# Designing a nanobody against holo-[acyl-carrier-protein] synthase

The target is a bacterial holo-[acyl-carrier-protein] synthase.

Target sequence: MSNRVGIDFVHTGRIRDLVSASSSAELRRIWTDRELEECDGRLDSLAGRWAAKEAVLKCLRSGIVEHPLTNIEVLKSPLDGSPHLRLHRSTLYFSLLQELSRWTISISHDIGIAIAISVVEESTHTNPHRPKSQDALRRR

Starting nanobody, numbered sequentially along the chain: QVQLVETGGGLVQPGGSLRLSCTASGFTVSEYSMTWYRQAPGKQRELVAVIEEPDDDKNYTDSVRGRFTISRDNTKNMVYLQMNSLKPEDTAVYYCNVYRTRSWGQGTQVTVSS

The predicted pose of the binder on its target:
């Protein structure tokens, strides 16, 4: 079993500048409707979601494959308030082909900065045979 | 304590149909993307189908597109794979899975032969 780890940070001041300069449609290229609703205009929350999306992108190791940021959705769990990752569309499919399915996200913010870490477990075990297609995908 | 139990496999002739069921416990299937995978002996495990939340968008591997349908029944907390026009190449153990966990069931064997 091995893990991929991504980390990123975002200054909340940059989020303030982006939000003030952008149309609703432009913001929806970054955050989903559910994320915007949960964040309720709070800049540290928006910055945290963006940092988490970037950390996830580092774990995907996509090479030339583009992942729209709205395919990487970060919502709070009603159980414990922790951030939960939801992948969508082509990004979900990309992750499933590599068997990247057990994600852990942590977000923290203080003093004008948000930081996020993403950990995903790589499956090295299938029933008694290890799939070779994972190696081919990783070469991209 | 996530559990996934696959049922509905069996022996079927080419061109036949089969419906696989996945009973989930420990989580609500409508809140997560759910998947089917399959693995034939000596072959790589491959994704077959995915159903997304919240809009129930579906995607399939090319070899089954148009023949297989993933669905879910939220009242029973179950996921299904309807398999039509079955071919010998579909012979495999089929597994359902949930996006956020590494829990695998025992799978259910599907054998397509004349």

Every structure and binding outcome here is a computed prediction, and none has been measured.

## 1. P54Y

Q: If we introduce P54Y in CDR2, should we expect the binder to improve?

A: Yes, an improvement is expected. Binder Pro54 rests against target Arg34, whereas Tyr54 lies against target Arg86, and the nanobody shifts. Binder Glu53 loses its salt bridge to target Arg34, but CDR3 gains contacts with target Leu85, Ser95 and Leu96. The benefit may come from the aromatic ring or from freeing the loop of a rigid proline. This variant becomes the template, the design that later substitutions are made on and compared with.

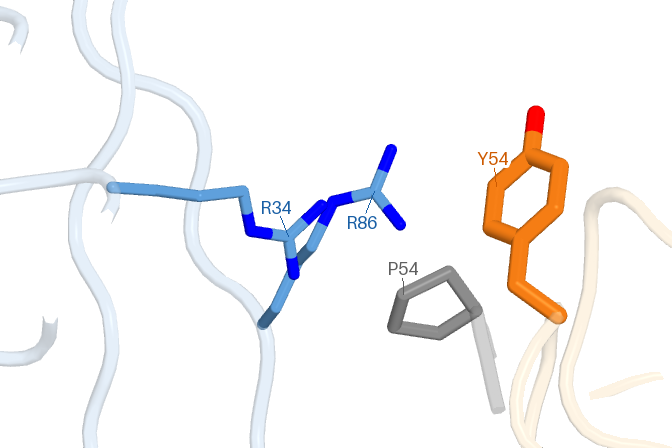
P54Y beside target Arg34 and Arg86, with the old side chain gray, the new one orange and target residues blue. In every panel, a dashed line is a polar contact in that particular model; the text follows the consensus of the predictions, so the two can differ.

## 2. Y99W and R100D

Q: Would a variant with Y99W and R100D in CDR3 bind more weakly than the template, or more strongly?

A: Much more strongly, the prediction says. Binder Tyr99 touches target Leu92, Leu96 and Ser101, while the larger Trp99 spans target Leu85, Arg86, Leu87, Leu92 and Trp103, a largely hydrophobic patch. Binder Arg100 hydrogen-bonds to the backbone of target Leu85, whereas Asp100 bonds to the backbone of target Arg102 and Trp103. Removing a positive charge near that arginine may also help, though this variant cannot apportion the credit. Both substitutions join the template.

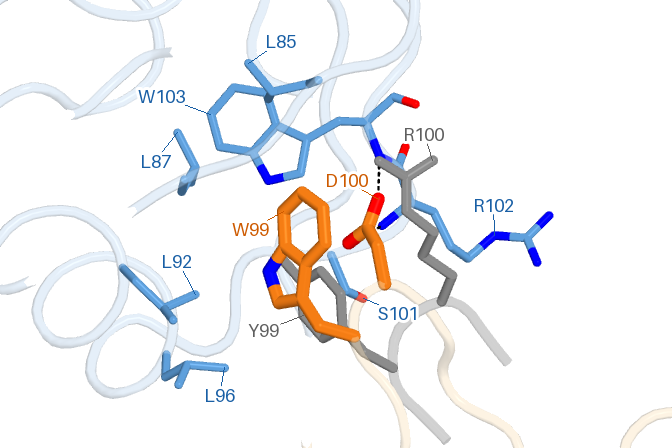
Y99W and R100D among target Leu85, Leu87, Leu92, Arg102 and Trp103.

## 3. K58T and R102D

Q: Do K58T and R102D leave binding better or worse than the template's?

A: Neither; predicted binding is about equal. Binder position 58, in CDR2, has no lasting contact with either side chain. In CDR3, binder Arg102 forms a salt bridge with target Glu121 and touches target Met1, Ser101, Arg102 and Ser123, while Asp102 only grazes target Arg102. The contacts do not explain why that loss costs so little. The template stays.

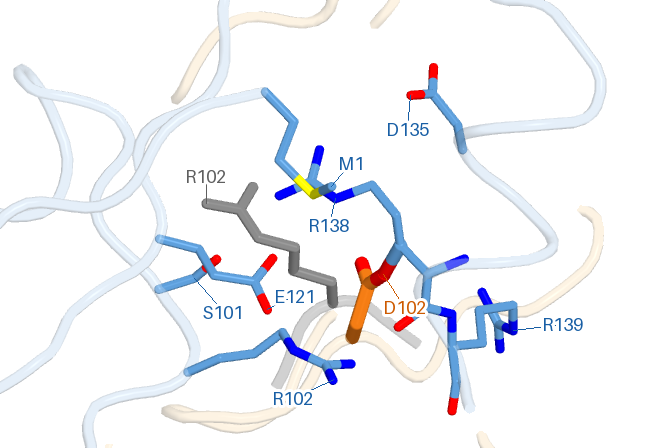
R102D with target Met1, Ser101, Arg102 and Glu121.

## 4. D100Y

Q: Does the D100Y variant represent an improvement in binding?

A: No, a large regression is predicted. Binder Asp100 hydrogen-bonds to the backbone of target Arg102 and Trp103, but Tyr100 hardly reaches that arginine. The nanobody moves, and its own Arg102 loses contacts with target Ser123 and the Glu121 backbone. A short carboxylate suits exposed backbone NH groups, and a bulky ring probably cannot take its place. Asp100 is kept.

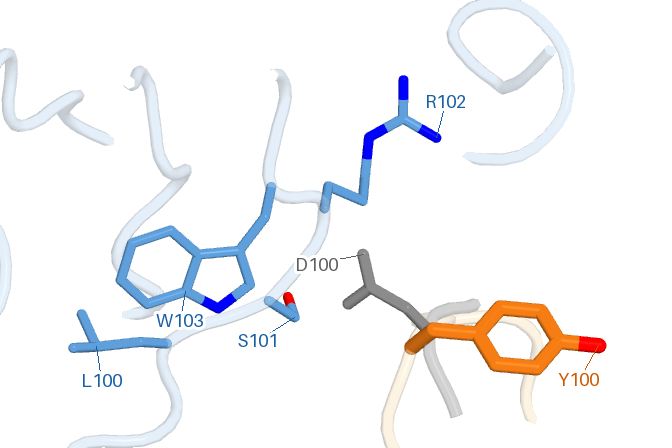
D100Y next to target Leu100, Ser101, Arg102 and Trp103.

## 5. E53V and R102D

Q: With E53V and R102D, in which direction does binding change?

A: No clear change is predicted. In CDR2, Val53 gives up the salt bridges of Glu53 to target Arg34 and Arg86 and only brushes target His88. Binder Asp102 trades the arginine's network for a hydrogen bond to target His125. The nanobody shifts, and its Tyr54 engages target Arg86 and His88. These gains, and relief from the like charge of target Glu73, may offset the losses. Neither substitution is adopted.

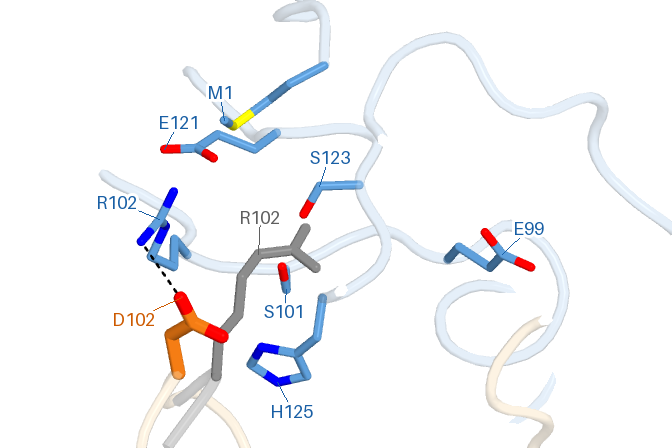
R102D with target Ser101, Arg102, Glu121 and His125.

## 6. W99Y

Q: Does W99Y push the binder's affinity up or down?

A: Down, according to the prediction. Back as tyrosine, binder residue 99 hydrogen-bonds to target Ser95 and Trp103 and touches Leu92 and Leu96. However, it leaves the target strand from Leu85 to Leu87, and the nanobody repositions. This reversal isolates half of variant 2 and shows that tryptophan contributes, probably by covering more hydrophobic surface. Trp99 stays.

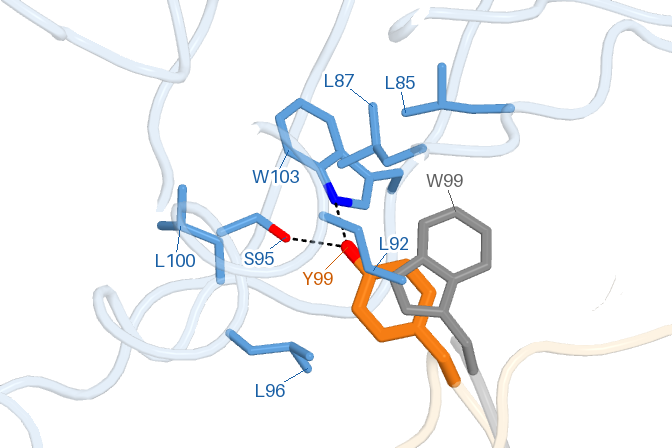
W99Y among target Leu85, Leu87, Leu92, Ser95 and Trp103.

## 7. D55F and D57W

Q: If we introduce D55F and D57W in CDR2, should we expect the binder to improve?

A: Yes, we should expect a gain. Both aspartates merely skim target Arg89. In their place, Phe55 lies against target His88 and Arg89, and Trp57 covers target Arg89, Ser90 and Tyr93. Binder Val50 also gains contact with target Tyr93, and binder Tyr54 with target His88. Aromatic rings pack well against the flat groups of histidine, arginine and tyrosine, which may explain the pair's effect. Both enter the template.

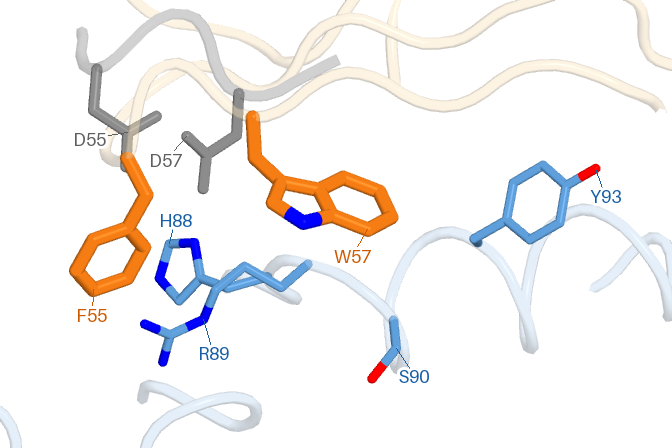
D55F and D57W with target His88, Arg89, Ser90 and Tyr93.

## 8. E52M

Q: Would the E52M variant bind more weakly than the template, or more strongly?

A: Far more weakly, by prediction. Binder Glu52, in CDR2, hydrogen-bonds to target His88 and the backbone of Arg89. Methionine touches both residues but makes neither bond, and binder Tyr54 and Phe55 lose their hold on the same loop. The glutamate seems to anchor CDR2 so that its rings can pack. It remains in the template.

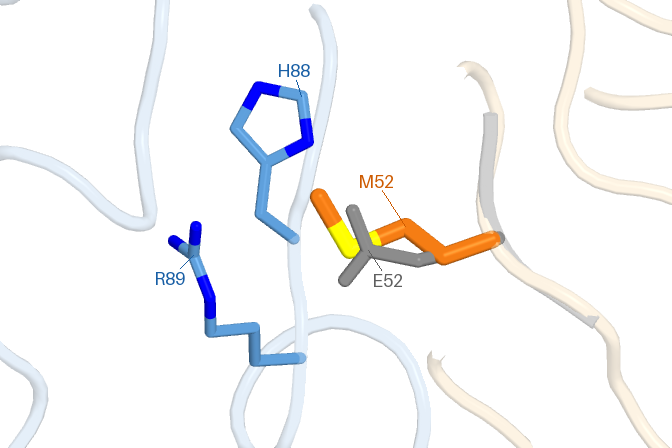
E52M beside target His88 and Arg89, with the old binder overlaid on the new pose.

## 9. S33G

Q: Does S33G in CDR1 leave binding better or worse?

A: Neither; modelled binding looks about equal. Binder Ser33 makes only glancing contact with target Leu87 and Leu92, and glycine makes none that persists, so there is apparently little to lose. The template keeps its serine.

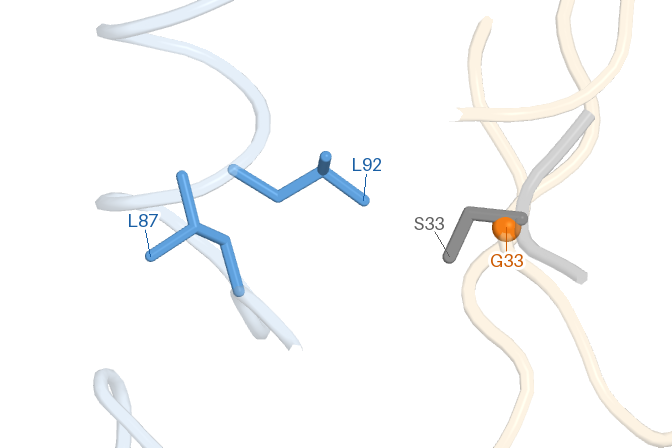
S33G near target Leu87 and Leu92.

## 10. R102Q

Q: Is the R102Q variant an improvement in binding?

A: No, computed binding is neither better nor worse. Binder Gln102 keeps a hydrogen bond to target Ser101 and contact with target Arg102, but loses the salt bridge to target Glu121. Together with variants 3 and 5, this suggests that the binder's arginine adds little, however well connected it looks. The template is unchanged.

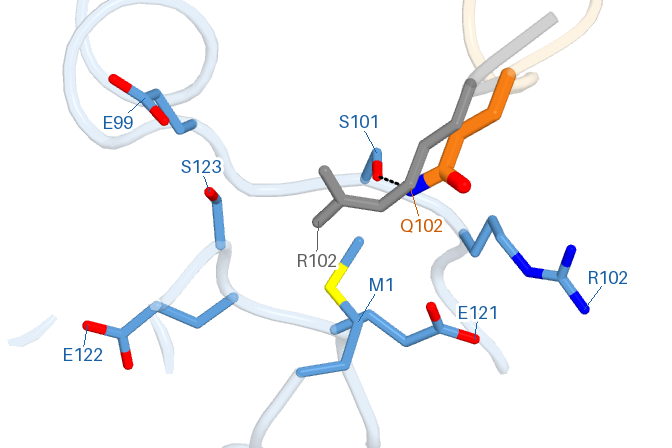
R102Q with target Glu99, Ser101, Arg102 and Glu121.

## 11. V50Q and W99I

Q: Which way does binding move with V50Q and W99I?

A: Sharply downward, in the prediction. In the template, Val50 of CDR2 sits against target Leu92, Tyr93 and Leu96, and Trp99 covers the neighboring patch. The variant cannot be placed reliably on the target, so its contacts are unknown. A polar amide among leucines could be responsible, as could the loss of the broad tryptophan ring. Both substitutions are dropped.

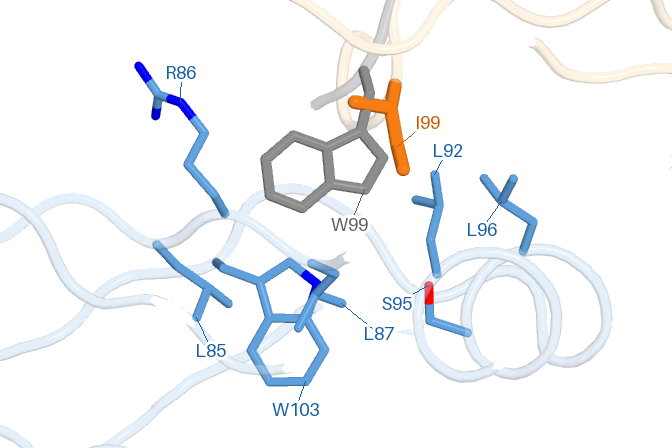
W99I overlaid on the template's pose, near target Leu85, Leu87, Leu92 and Trp103.

## 12. T35A and E53Y

Q: Do T35A and E53Y push affinity up or down?

A: In neither direction, the prediction suggests. In CDR1, Ala35 retains little of the contact Thr35 has with target Leu96, although binder Tyr37 gains a hydrogen bond to that leucine's backbone. Binder Tyr53 replaces the salt bridges to target Arg34 and Arg86 with hydrogen bonds and leans on Arg86 and His88. Gains and losses may cancel, and the template stands.

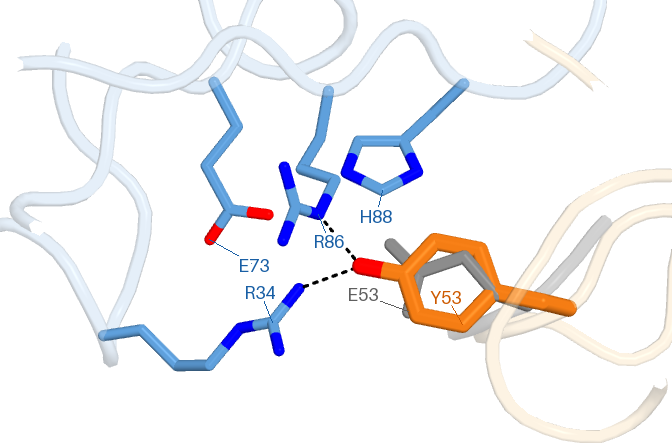
E53Y with target Arg34, Glu73, Arg86 and His88.

## 13. S33K and R102K

Q: If we introduce S33K and R102K, should we expect the binder to improve?

A: No, expect a steep decline. No trustworthy bound arrangement emerges, so we can only reason from the template. Binder position 102 has tolerated glutamine and aspartate, which casts suspicion on Lys33, a long, charged side chain replacing a small serine beside target Leu87 and Leu92. Neither substitution is tested alone, and neither is kept.

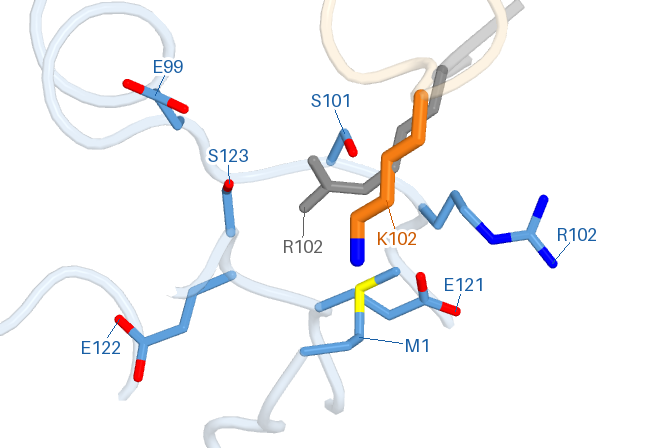
R102K overlaid on the template's pose, near target Ser101, Arg102 and Glu121.

## 14. S33N and Y54S

Q: Would a variant with S33N and Y54S bind more weakly than the template, or more strongly?

A: Weaker binding is expected. Binder Asn33 goes beyond the serine's light touch, hydrogen-bonding to the backbone of target Leu87 and resting on Leu92. Binder Ser54, however, loses the tyrosine's contacts with target Arg34 and His88. The missing ring is a plausible cause, in keeping with variant 1, but the pair does not prove it. The template stays.

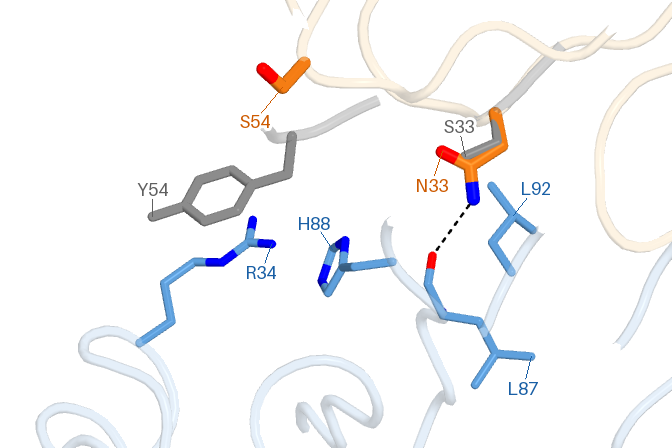
S33N and Y54S with target Arg34, Leu87, His88 and Leu92.

## 15. T35D

Q: For the T35D variant, what is the direction of any change in binding?

A: Downward: predicted binding deteriorates greatly. Binder Thr35 sits against target Leu96, and with aspartate there, no dependable complex is obtained. Since alanine is tolerated in variant 12, the likely problem is burying a charge against a leucine, more than losing the threonine. Thr35 is retained.

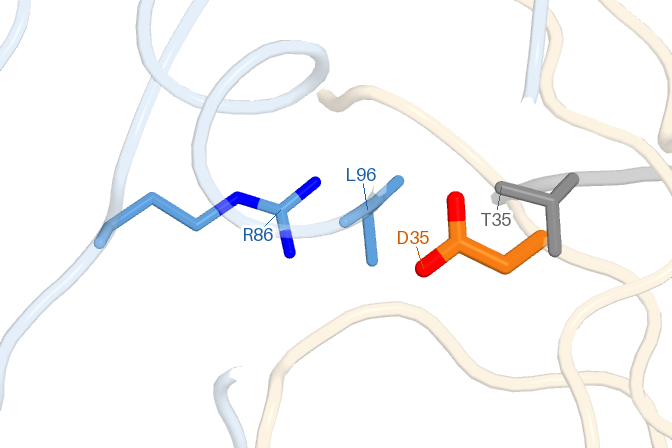
T35D near target Arg86 and Leu96.

## 16. D100Y

Q: Does D100Y improve binding now that the template carries Phe55 and Trp57?

A: No, a regression is again predicted, though a milder one than in variant 4. Binder Tyr100 forfeits the aspartate's hydrogen bonds to the backbone of target Arg102 and Trp103, and binder Arg102 loses its bond to the target Glu121 backbone. The preference for aspartate holds in both templates, so it stays.

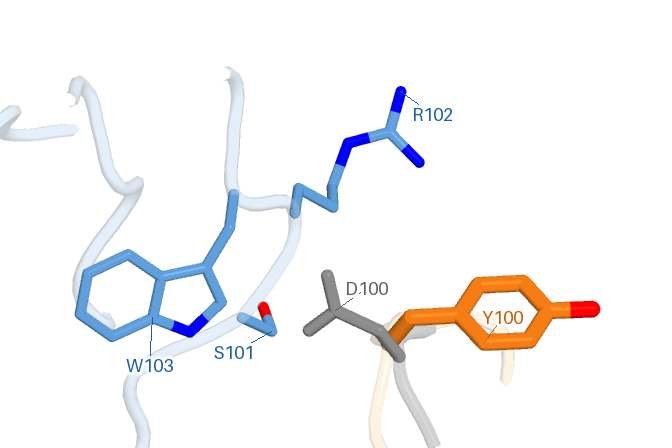
D100Y beside target Ser101, Arg102 and Trp103.

## The final design

The best design is variant 7, carrying P54Y, D55F, D57W, Y99W and R100D. It is predicted to bind far better than the starting nanobody, and its interface is modelled with confidence.

Final sequence: QVQLVETGGGLVQPGGSLRLSCTASGFTVSEYSMTWYRQAPGKQRELVAVIEEYFDWKNYTDSVRGRFTISRDNTKNMVYLQMNSLKPEDTAVYYCNVWDTRSWGQGTQVTVSS

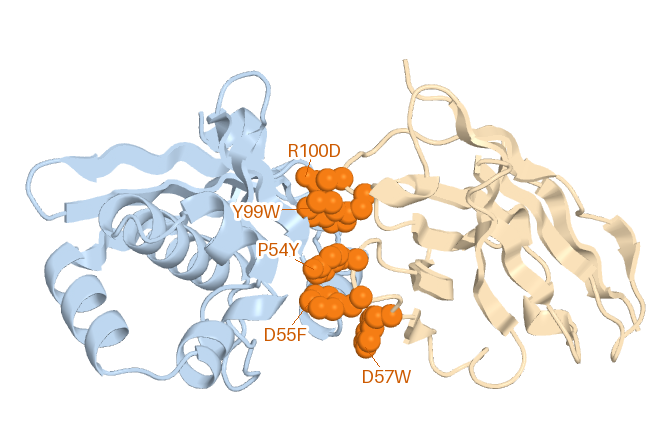
The whole final complex, with the target pale blue, the binder pale orange and side chains that differ from the start as orange spheres.

## What this target wants from a binder

In CDR3, the predictions favor tryptophan at binder position 99, covering target Leu85, Leu87, Leu92 and Trp103, and a short hydrogen-bond acceptor, aspartate, at 100, facing the backbone of target Arg102 and Trp103. Tyrosine does worse at either position.

In CDR2, they favor glutamate at 52 to hydrogen-bond with target His88 and Arg89. Around it, they favor an aromatic ring at 54 and the aromatic pair at 55 and 57, spreading over that target loop and on to Tyr93.

The target helix bearing Leu92, Tyr93, Leu96 and Leu97 appears to suit uncharged partners such as binder Thr35, Leu47 and Val50. The predictions argue against aspartate at binder position 35 and, less directly, against lysine at 33 or glutamine at 50. Binder positions 53 and 102 look permissive despite their salt bridges, so the predictions favor protecting the hydrophobic packing and the hydrogen bonds of Glu52 and Asp100 first.